Engineer: The target is a DUF2171 domain-containing protein from Gemmata: MKGTNNSDIREHMDVFGSCGNQLGTVDHVEGNEIKLTRSGAKANGQHHWIPLGWVESVDNAVRLNKDCGQAVKEWRSESVTTGGAR

The starting binder is a nanobody: QVQLVESGGGSVQAGGSLRLSCAASGNTNLIKVVGWFRQAPGKEREGVAALIVRDDSTYYADSVKGRFTVSLDNAKNTVYLQMNSLKPEDTALYYCAATIVIIRGGVLSPKNYAYWGQGTQVTVSA

The two are predicted to dock like this:
């Protein structure tokens, strides 16, 4: 449990699905979820939230044990009416 | 991925002691906080104790302070809950939980924990 490796999930880290492709970039952690920025190629200009339980490892990026296609199907998206300026 | 397995539950008379174990496996270097929670029938799950892995800081619910002690055996990837001076109101299903992020506020709040064990029953007879 105690180790010398930095495994902190930080703002601006890239997030990769199990396919090796980037799903997005960390905005910040919210409770048991990671909020992703709106700027990702798959984001369609919206924030998305993924469960912390998908995380397999953290080094210079967040790496998921979640299929990339399934992640995009299952992730929570902000609604258009609540997706304000951020 | 992180998996947690509790053990050490059982039946004991009031005034007795039990030690619960929470064995962690998988990517255990990700774990930042381990908490103990309990749920009695008809009640909400409540935080009992927590340990911050980096510095061994500990936190306790007021109802268990001075009676319960949480500790880490890093070589075994196991967190213990030593329960002394047990009372009938300590009867519950006890859960080990972990998160891989720094908790800001509410270290004994169940909503801050991403990984959960299946629970171990503790029964304290009058």
């Amino acid at each position: 449990m105690k180790g010398t490796n930095n495994s902190d999930i930080r703002e601006h880290m890239d997030v990769f699905g199990s396919c090796g492709n980037q799903l997005g970039t960390v905005d910040h952690v919210e409770g048991n979820e990671i909020k992703l920025t709106r700027s990702g190629a798959k984001a369609n200009g919206q924030h998305h939230w993924i469960p912390l339980g998908w995380v397999e490892s953290v080094d210079n990026a967040v790496r998921l044990n979640k299929d990339c296609g399934q992640a995009v199907k299952e992730w929570r998206s902000e609604s258009v009416t609540t997706g304000g300026a951020r | 991925q992180v998996q947690l397995v509790e053990s050490g539950g059982g039946s004991v008379q009031a005034g007795g002691s039990l030690r619960l174990s929470c064995a962690a496996s998988g990517n255990t270097n990700l774990i930042k906080v381990v908490g103990w929670f309990r749920q009695a029938p008809g009640k909400e799950r409540e935080g009992v104790a927590a340990l911050i892995v980096r510095d061994d800081s500990t936190y306790y619910a007021d109802s268990v302070k001075g009676r319960f002690t949480v500790s880490l055996d890093n070589a075994k990837n196991t967190v213990y809950l030593q329960m002394n001076s047990l009372k009938p109101e300590d009867t519950a299903l006890y859960y080990c939980a972990a998160t891989i992020v720094i908790i800001r506020g509410g270290v004994l709040s169940p909503k801050n924990y991403a990984y959960w064990g299946q629970g171990t029953q503790v029964t304290v007879s009058a």

How does it sit?

Analyst: All structures and binding outcomes here are computed, not measured. Numbering runs sequentially along each chain, without an antibody scheme.

The binder's CDR1 loop meets target M1, S7, D8, E56 and V58. CDR2 and nearby framework residues gather around target M1 and K2, while CDR3 lies across target V29, N32, L52, G53 and V55.

Engineer: The first design changes the binder from N to D at position 29 and K to F at position 32. N29's backbone hydrogen-bonds to target S7, while K32 bonds to that serine and forms a salt bridge with target D8. What happens?

Analyst: The pair is expected to hurt, so the start remains the current lead. No reliable pose emerges. Removing a positive charge and adding a negative one near target D8 may be unfavorable.

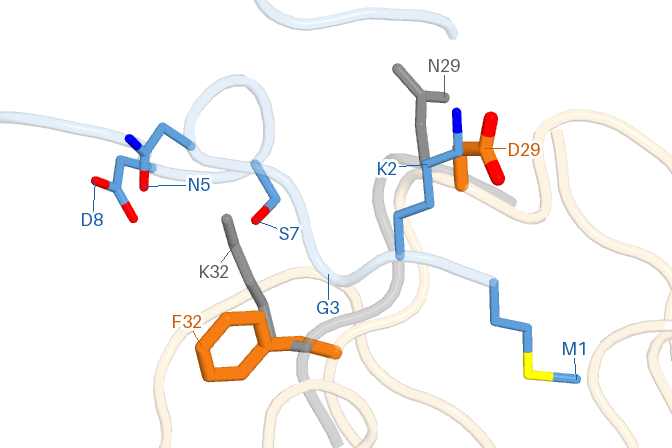
N to D at position 29 and K to F at position 32 near target S7 and D8, with old side chains gray, new ones orange and target residues blue. Here and below, any dashes link polar atoms that lie close in one sampled model; the discussion ignores those that don't recur across predictions.

Engineer: What about D to E at position 56 with I to L at position 100? D56 pairs with target K2, and I100 rests against target L52 and V55.

Analyst: These are expected to hurt badly, and the binder's placement becomes uncertain. Both mutations preserve chemical character, which suggests that reach or branching matters at one or both sites.

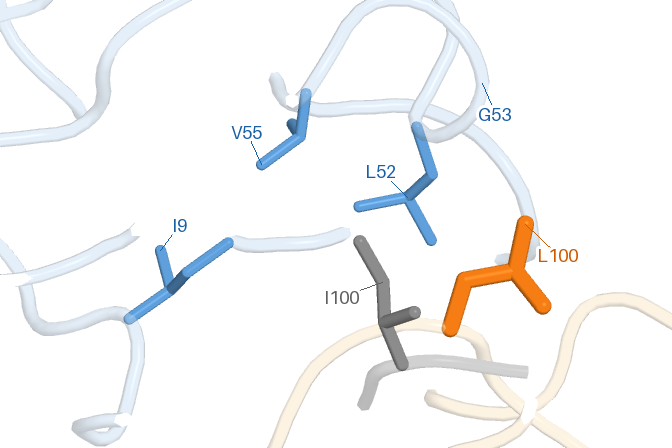
I to L at position 100, beside target I9, L52 and V55.

Engineer: Take K to I at position 111 and Y to R at position 115. K111's backbone bonds to target N32; Y115 bonds to the backbone of target L52 and touches target G53.

Analyst: That combination is expected to hurt. With no dependable pose, the cause is unclear, though arginine may cover the glycine less well than a flat ring.

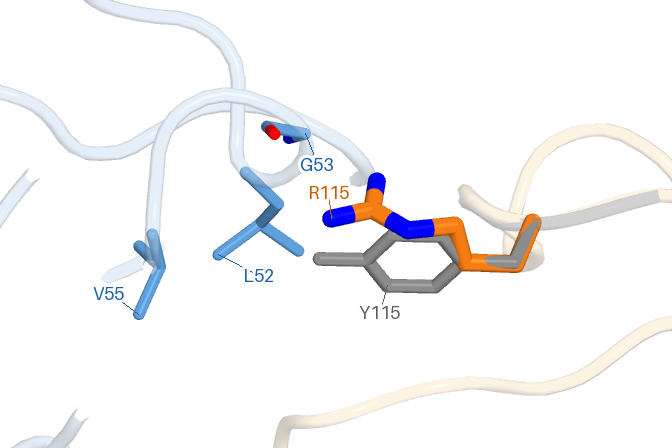
Y to R at position 115, laid onto the earlier design's pose near target L52 and G53.

Engineer: And L to N at position 30 with Y to S at position 113? L30 contacts target V58, and Y113's backbone bonds to target N32.

Analyst: They are expected to hurt severely, leaving the start in place. The model settles on no clear arrangement. Asparagine may suit the nonpolar valine poorly, or losing the tyrosine ring may loosen CDR3.

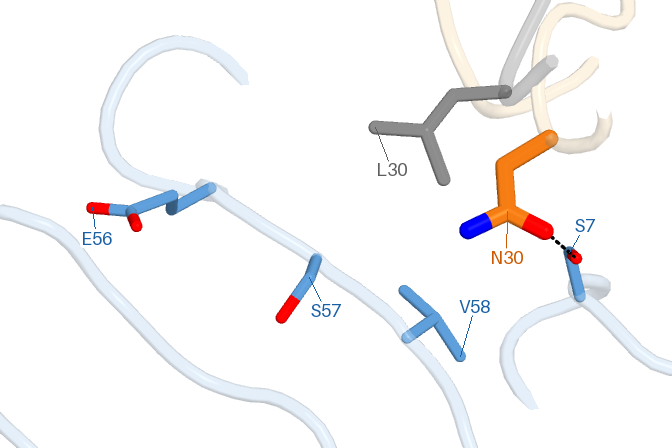
L to N at position 30, near target S57 and V58.

Engineer: Suppose the only mutation is Y to F at position 115, where the tyrosine bonds to target L52's backbone and lies against target G53.

Analyst: This is expected to help, and it becomes the current lead. F115 gives up the hydrogen bond but stays against target G53, and binder Q1 gains a backbone-to-backbone bond with target E56. The ring seems to be the useful part, perhaps because glycine leaves an open surface to cover.

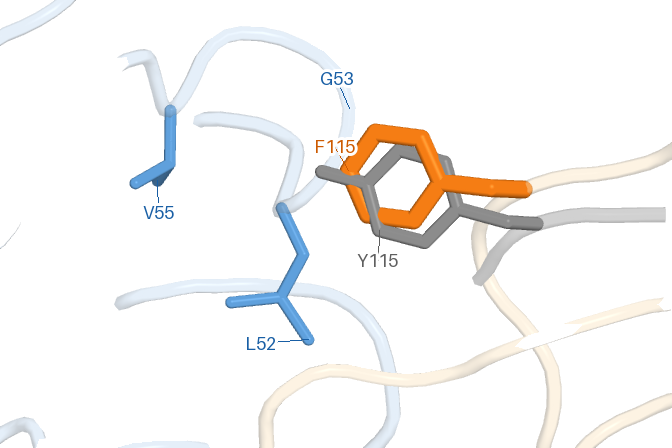
Y to F at position 115, beside target L52, G53 and V55.

Engineer: From there, consider I to T at position 102 and F to Y at position 115. I102 has no persistent target contact, and F115 covers target G53.

Analyst: Together they are expected to hurt greatly, and no trustworthy pose results. Restoring tyrosine presumably undoes the previous gain. The size of the drop hints that threonine costs something too, but its effect isn't isolated.

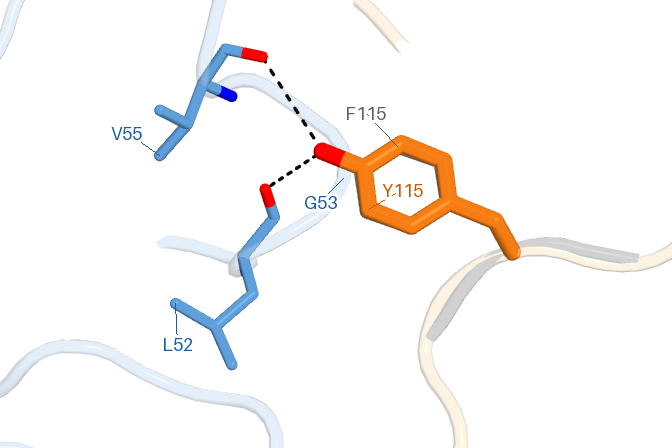
F to Y at position 115, beside target L52, G53 and V55.

Engineer: How about I to A at position 100 with N to S at position 112? I100 sits against target L52 and V55, while N112 only grazes target N32.

Analyst: This pairing is expected to hurt a great deal. Its contacts can't be read reliably, but alanine plausibly leaves a gap against the hydrophobic patch. Serine may share the blame.

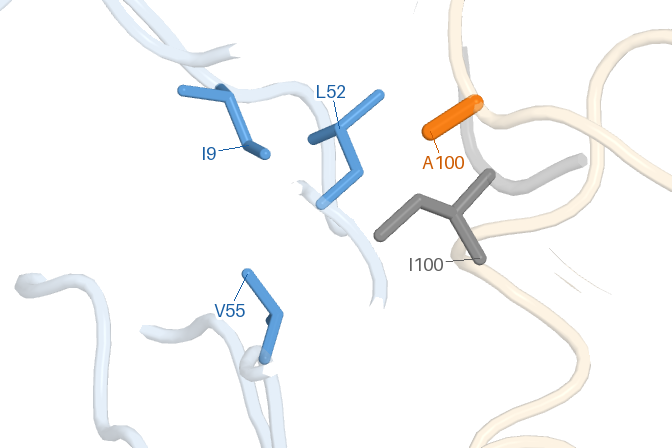
I to A at position 100, with target I9, L52 and V55.

Engineer: What does L to F at position 30 do alone? In the current lead, L30 touches target S57 and V58.

Analyst: It is expected to hurt sharply, and the binder has no well-defined placement. Both side chains are hydrophobic, so the likely problem is fitting a larger, rigid ring against this target strand.

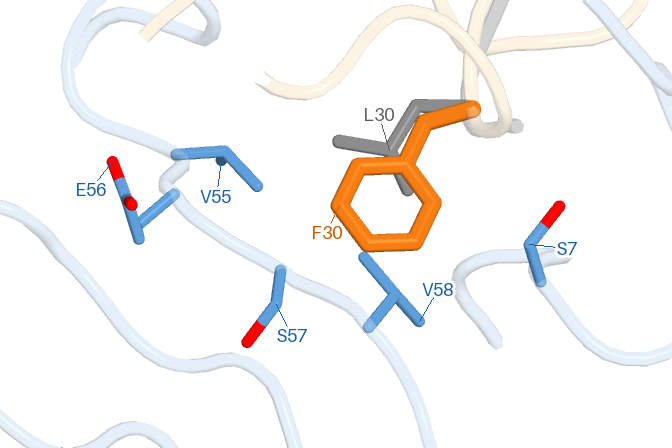
L to F at position 30, near target S7, S57 and V58.

Engineer: Another design has S to L at position 109 and N to Y at position 112. S109 makes no lasting target contact, and N112 brushes target N32.

Analyst: These mutations are expected to help, and both join F115 in the current lead. Y112 lies against target G31, while L109 still has no regular partner. A ring covering another glycine is a plausible explanation, although this design doesn't separate the two mutations.

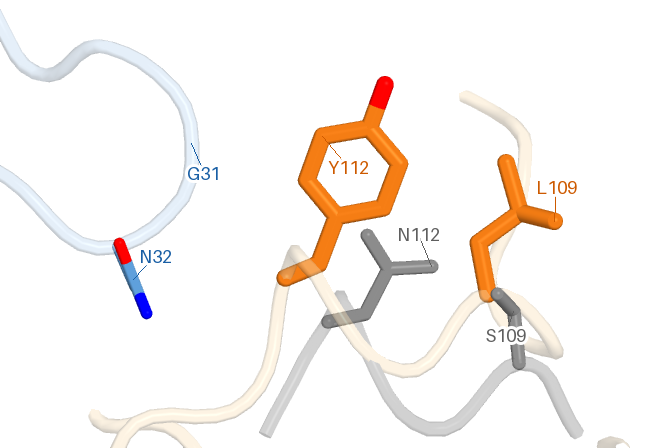
N to Y at position 112 and S to L at position 109, with target G31 and N32.

Engineer: Next is V to N at position 101. The valine contacts target V29 and L52.

Analyst: That is expected to make little difference, so valine stays. N101 keeps target V29 but loses target L52, while hydrogen bonds appear from binder N27 to target E56 and between the backbones of binder K111 and target N32. Those gains may offset the lost packing.

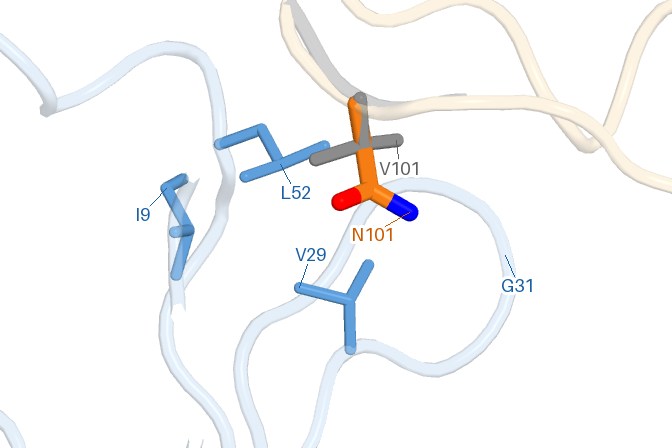
V to N at position 101, near target V29 and L52.

Engineer: And F to L at position 115, replacing the ring over target G53?

Analyst: Leucine is expected to hurt. It makes no consistent target contact, and binder Q1 loses its bond to target E56, though binder T28 picks up target M1. Hydrophobicity alone seems insufficient here; phenylalanine's reach and flat face probably matter.

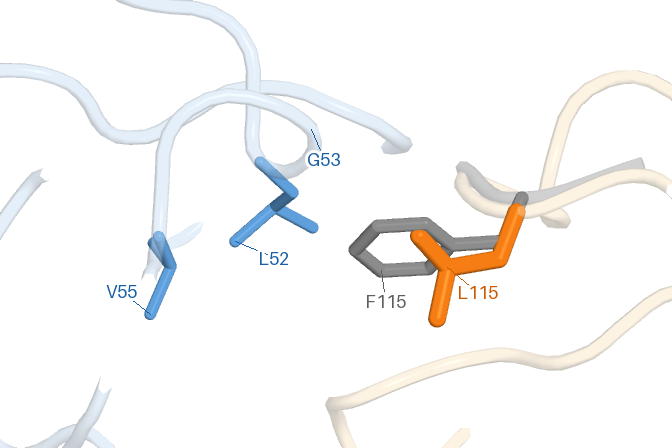
F to L at position 115, beside target L52, G53 and V55.

Engineer: What about Y to S at position 112, where the tyrosine rests on target G31?

Analyst: The mutation is expected to hurt, so Y112 is retained. Serine only skims target N32, and binder I100 loses a contact with target I9. Since L109 is unchanged, this supports a contribution from the tyrosine itself.

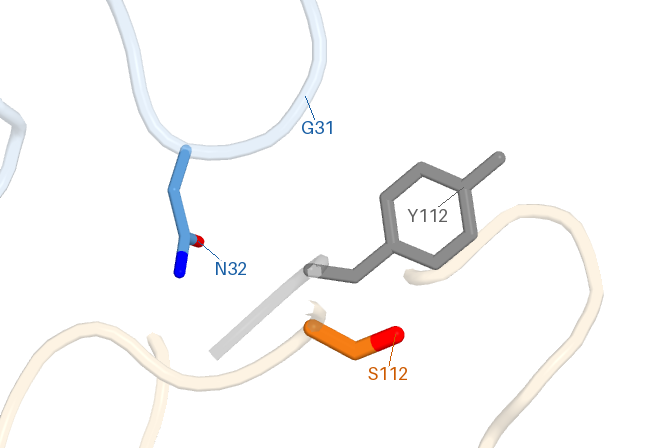
Y to S at position 112, with target G31 and N32.

Engineer: Now take G to D at position 105 and A to P at position 114. G105 has no stable target contact, and A114 touches target L52.

Analyst: The two are expected to help substantially, and both enter the current lead. P114 keeps the contact with target L52, and D105 finds no steady partner. Binder K32 gains packing against target D8 and binder R54 forms a salt bridge with it, while binder Q1 loses its backbone bond to target E56.

Replacing glycine and introducing proline can each restrict a loop's motion, so CDR3 may be better held in shape. The local contacts don't explain the gain, and neither mutation can take sole credit.

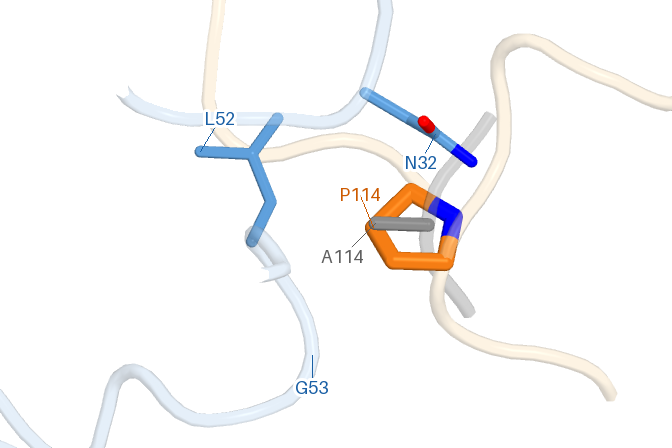
A to P at position 114, near target N32, L52 and G53.

Engineer: How do N to R at position 27 and T to W at position 28 fare? N27 bonds to target E56's backbone, and T28 scarcely reaches target M1.

Analyst: They are expected to hurt heavily. R27 keeps that bond and adds packing and a salt bridge with target E56, and W28 settles against target M1. However, binder N29 loses its bond to target S7, and binder K32 its packing on target D8. The bulkier residues may gain their contacts by displacing the rest of CDR1.

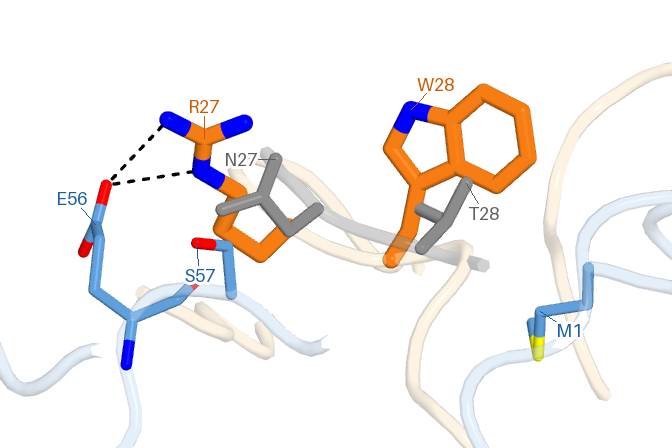
N to R at position 27 and T to W at position 28, with target M1 and E56.

Engineer: Consider L to Y at position 30, where leucine lies against target S57 and V58.

Analyst: Tyrosine is expected to hurt severely. It keeps both contacts and reaches target S7, and binder N27 gains a bond to target E56. But binder N29's bond to target S7 disappears, and target D8 loses both the packing from binder K32 and the salt bridge from binder R54. As with phenylalanine, a ring probably crowds this site.

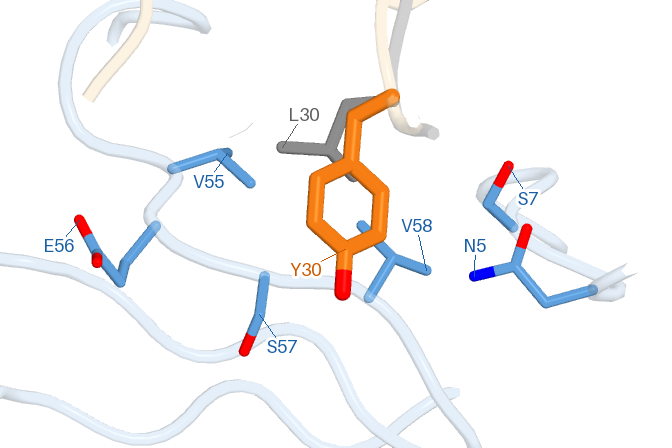
L to Y at position 30, near target S7, S57 and V58.

Engineer: What of N to D at position 29 with V to I at position 101? N29's backbone bonds to target S7, and V101 meets target V29 and L52.

Analyst: This pair is expected to hurt. Both new residues preserve those contacts, but binder K32 no longer packs against target D8. Added negative charge near that aspartate could be responsible, as could isoleucine's bulk; the contacts don't settle it.

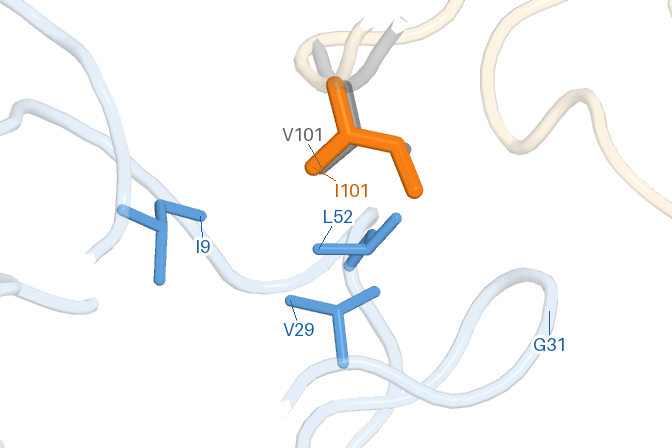
V to I at position 101, near target V29 and L52.

Engineer: And N to K at position 29 with Y to S at position 112? The old residues provide the backbone bond to target S7 and the cover over target G31.

Analyst: These too are expected to hurt. K29 keeps the bond, S112 hardly reaches target N32, and binder P114 gains contact with that asparagine. Target D8 loses binder K32's packing and binder R54's salt bridge. The serine mutation is unfavorable alone, so lysine's part is uncertain.

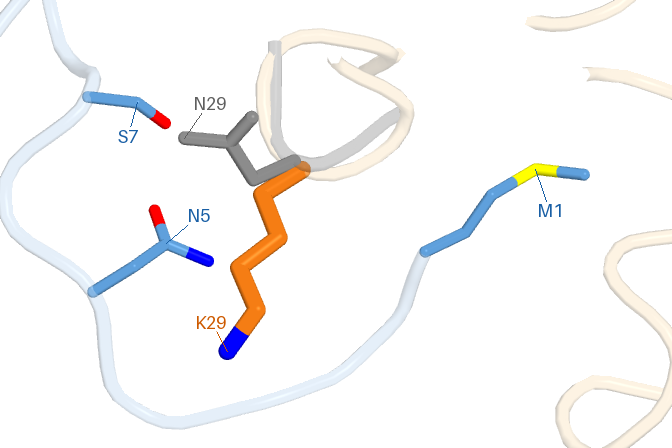
N to K at position 29, with target M1, N5 and S7.

Engineer: Take K to E at position 32 and D to G at position 56. K32 bonds to target S7 and pairs with target D8, while D56 pairs with target K2.

Analyst: That is expected to hurt greatly. E32 merely grazes target T4, and G56 has no lasting contact. Binder N29, L30 and N74 lose interactions with target S7, S57 and K2 respectively, though binder V34 and N74 gain packing on target M1. Losing both salt bridges is the likely cause, with each one's share unknown.

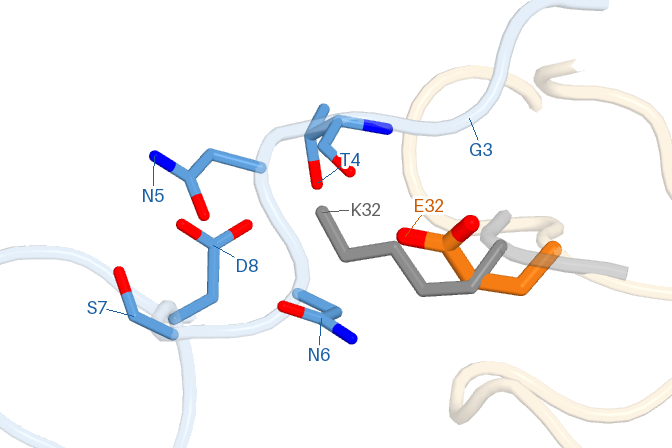
K to E at position 32, near target T4, S7 and D8.

Engineer: Which design comes out best overall?

Analyst: The one carrying G to D at position 105, S to L at position 109, N to Y at position 112, A to P at position 114 and Y to F at position 115. Together these CDR3 mutations are expected to help greatly over the start, and the interface is modelled with confidence.

Its sequence is: QVQLVESGGGSVQAGGSLRLSCAASGNTNLIKVVGWFRQAPGKEREGVAALIVRDDSTYYADSVKGRFTVSLDNAKNTVYLQMNSLKPEDTALYYCAATIVIIRDGVLLPKYYPFWGQGTQVTVSA

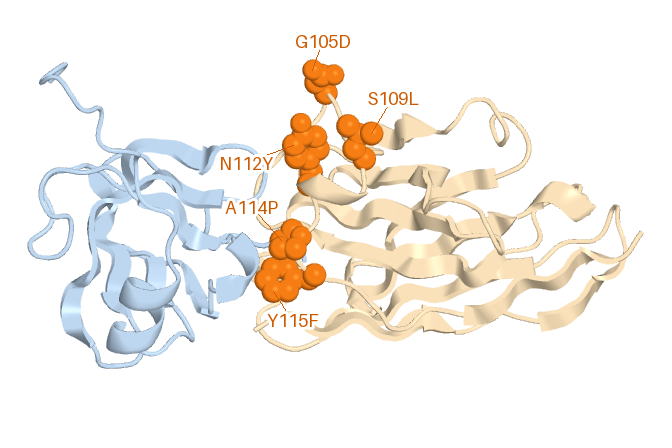
The whole final complex, with the target pale blue, the binder pale orange and side chains that differ from the start as orange spheres.

Engineer: So what does this target want from a binder?

Analyst: The predictions favor complementary charges near the target's N-terminus: binder K32 and R54 against target D8, and binder D56 against target K2. Binder I31, V53, L72 and V79 surround target M1, though no mutation tests them.

They also favor well-fitted nonpolar side chains, with binder L30 on target S57 and V58, and binder I100 on target I9, L52 and V55. Binder position 101 tolerates asparagine as well as valine. Rings suit the two glycines, with binder Y112 over target G31 and binder F115 over target G53, and binder D105 and P114 are favored as a pair.

The predictions argue against rings at binder position 30, serine at 112, and leucine or tyrosine at 115. Paired mutations also caution against shrinking I100, enlarging positions 27 and 28, or removing the salt bridges. Extra contacts appear to be a poor trade when they disturb the binder's modelled hold on target S7 and D8.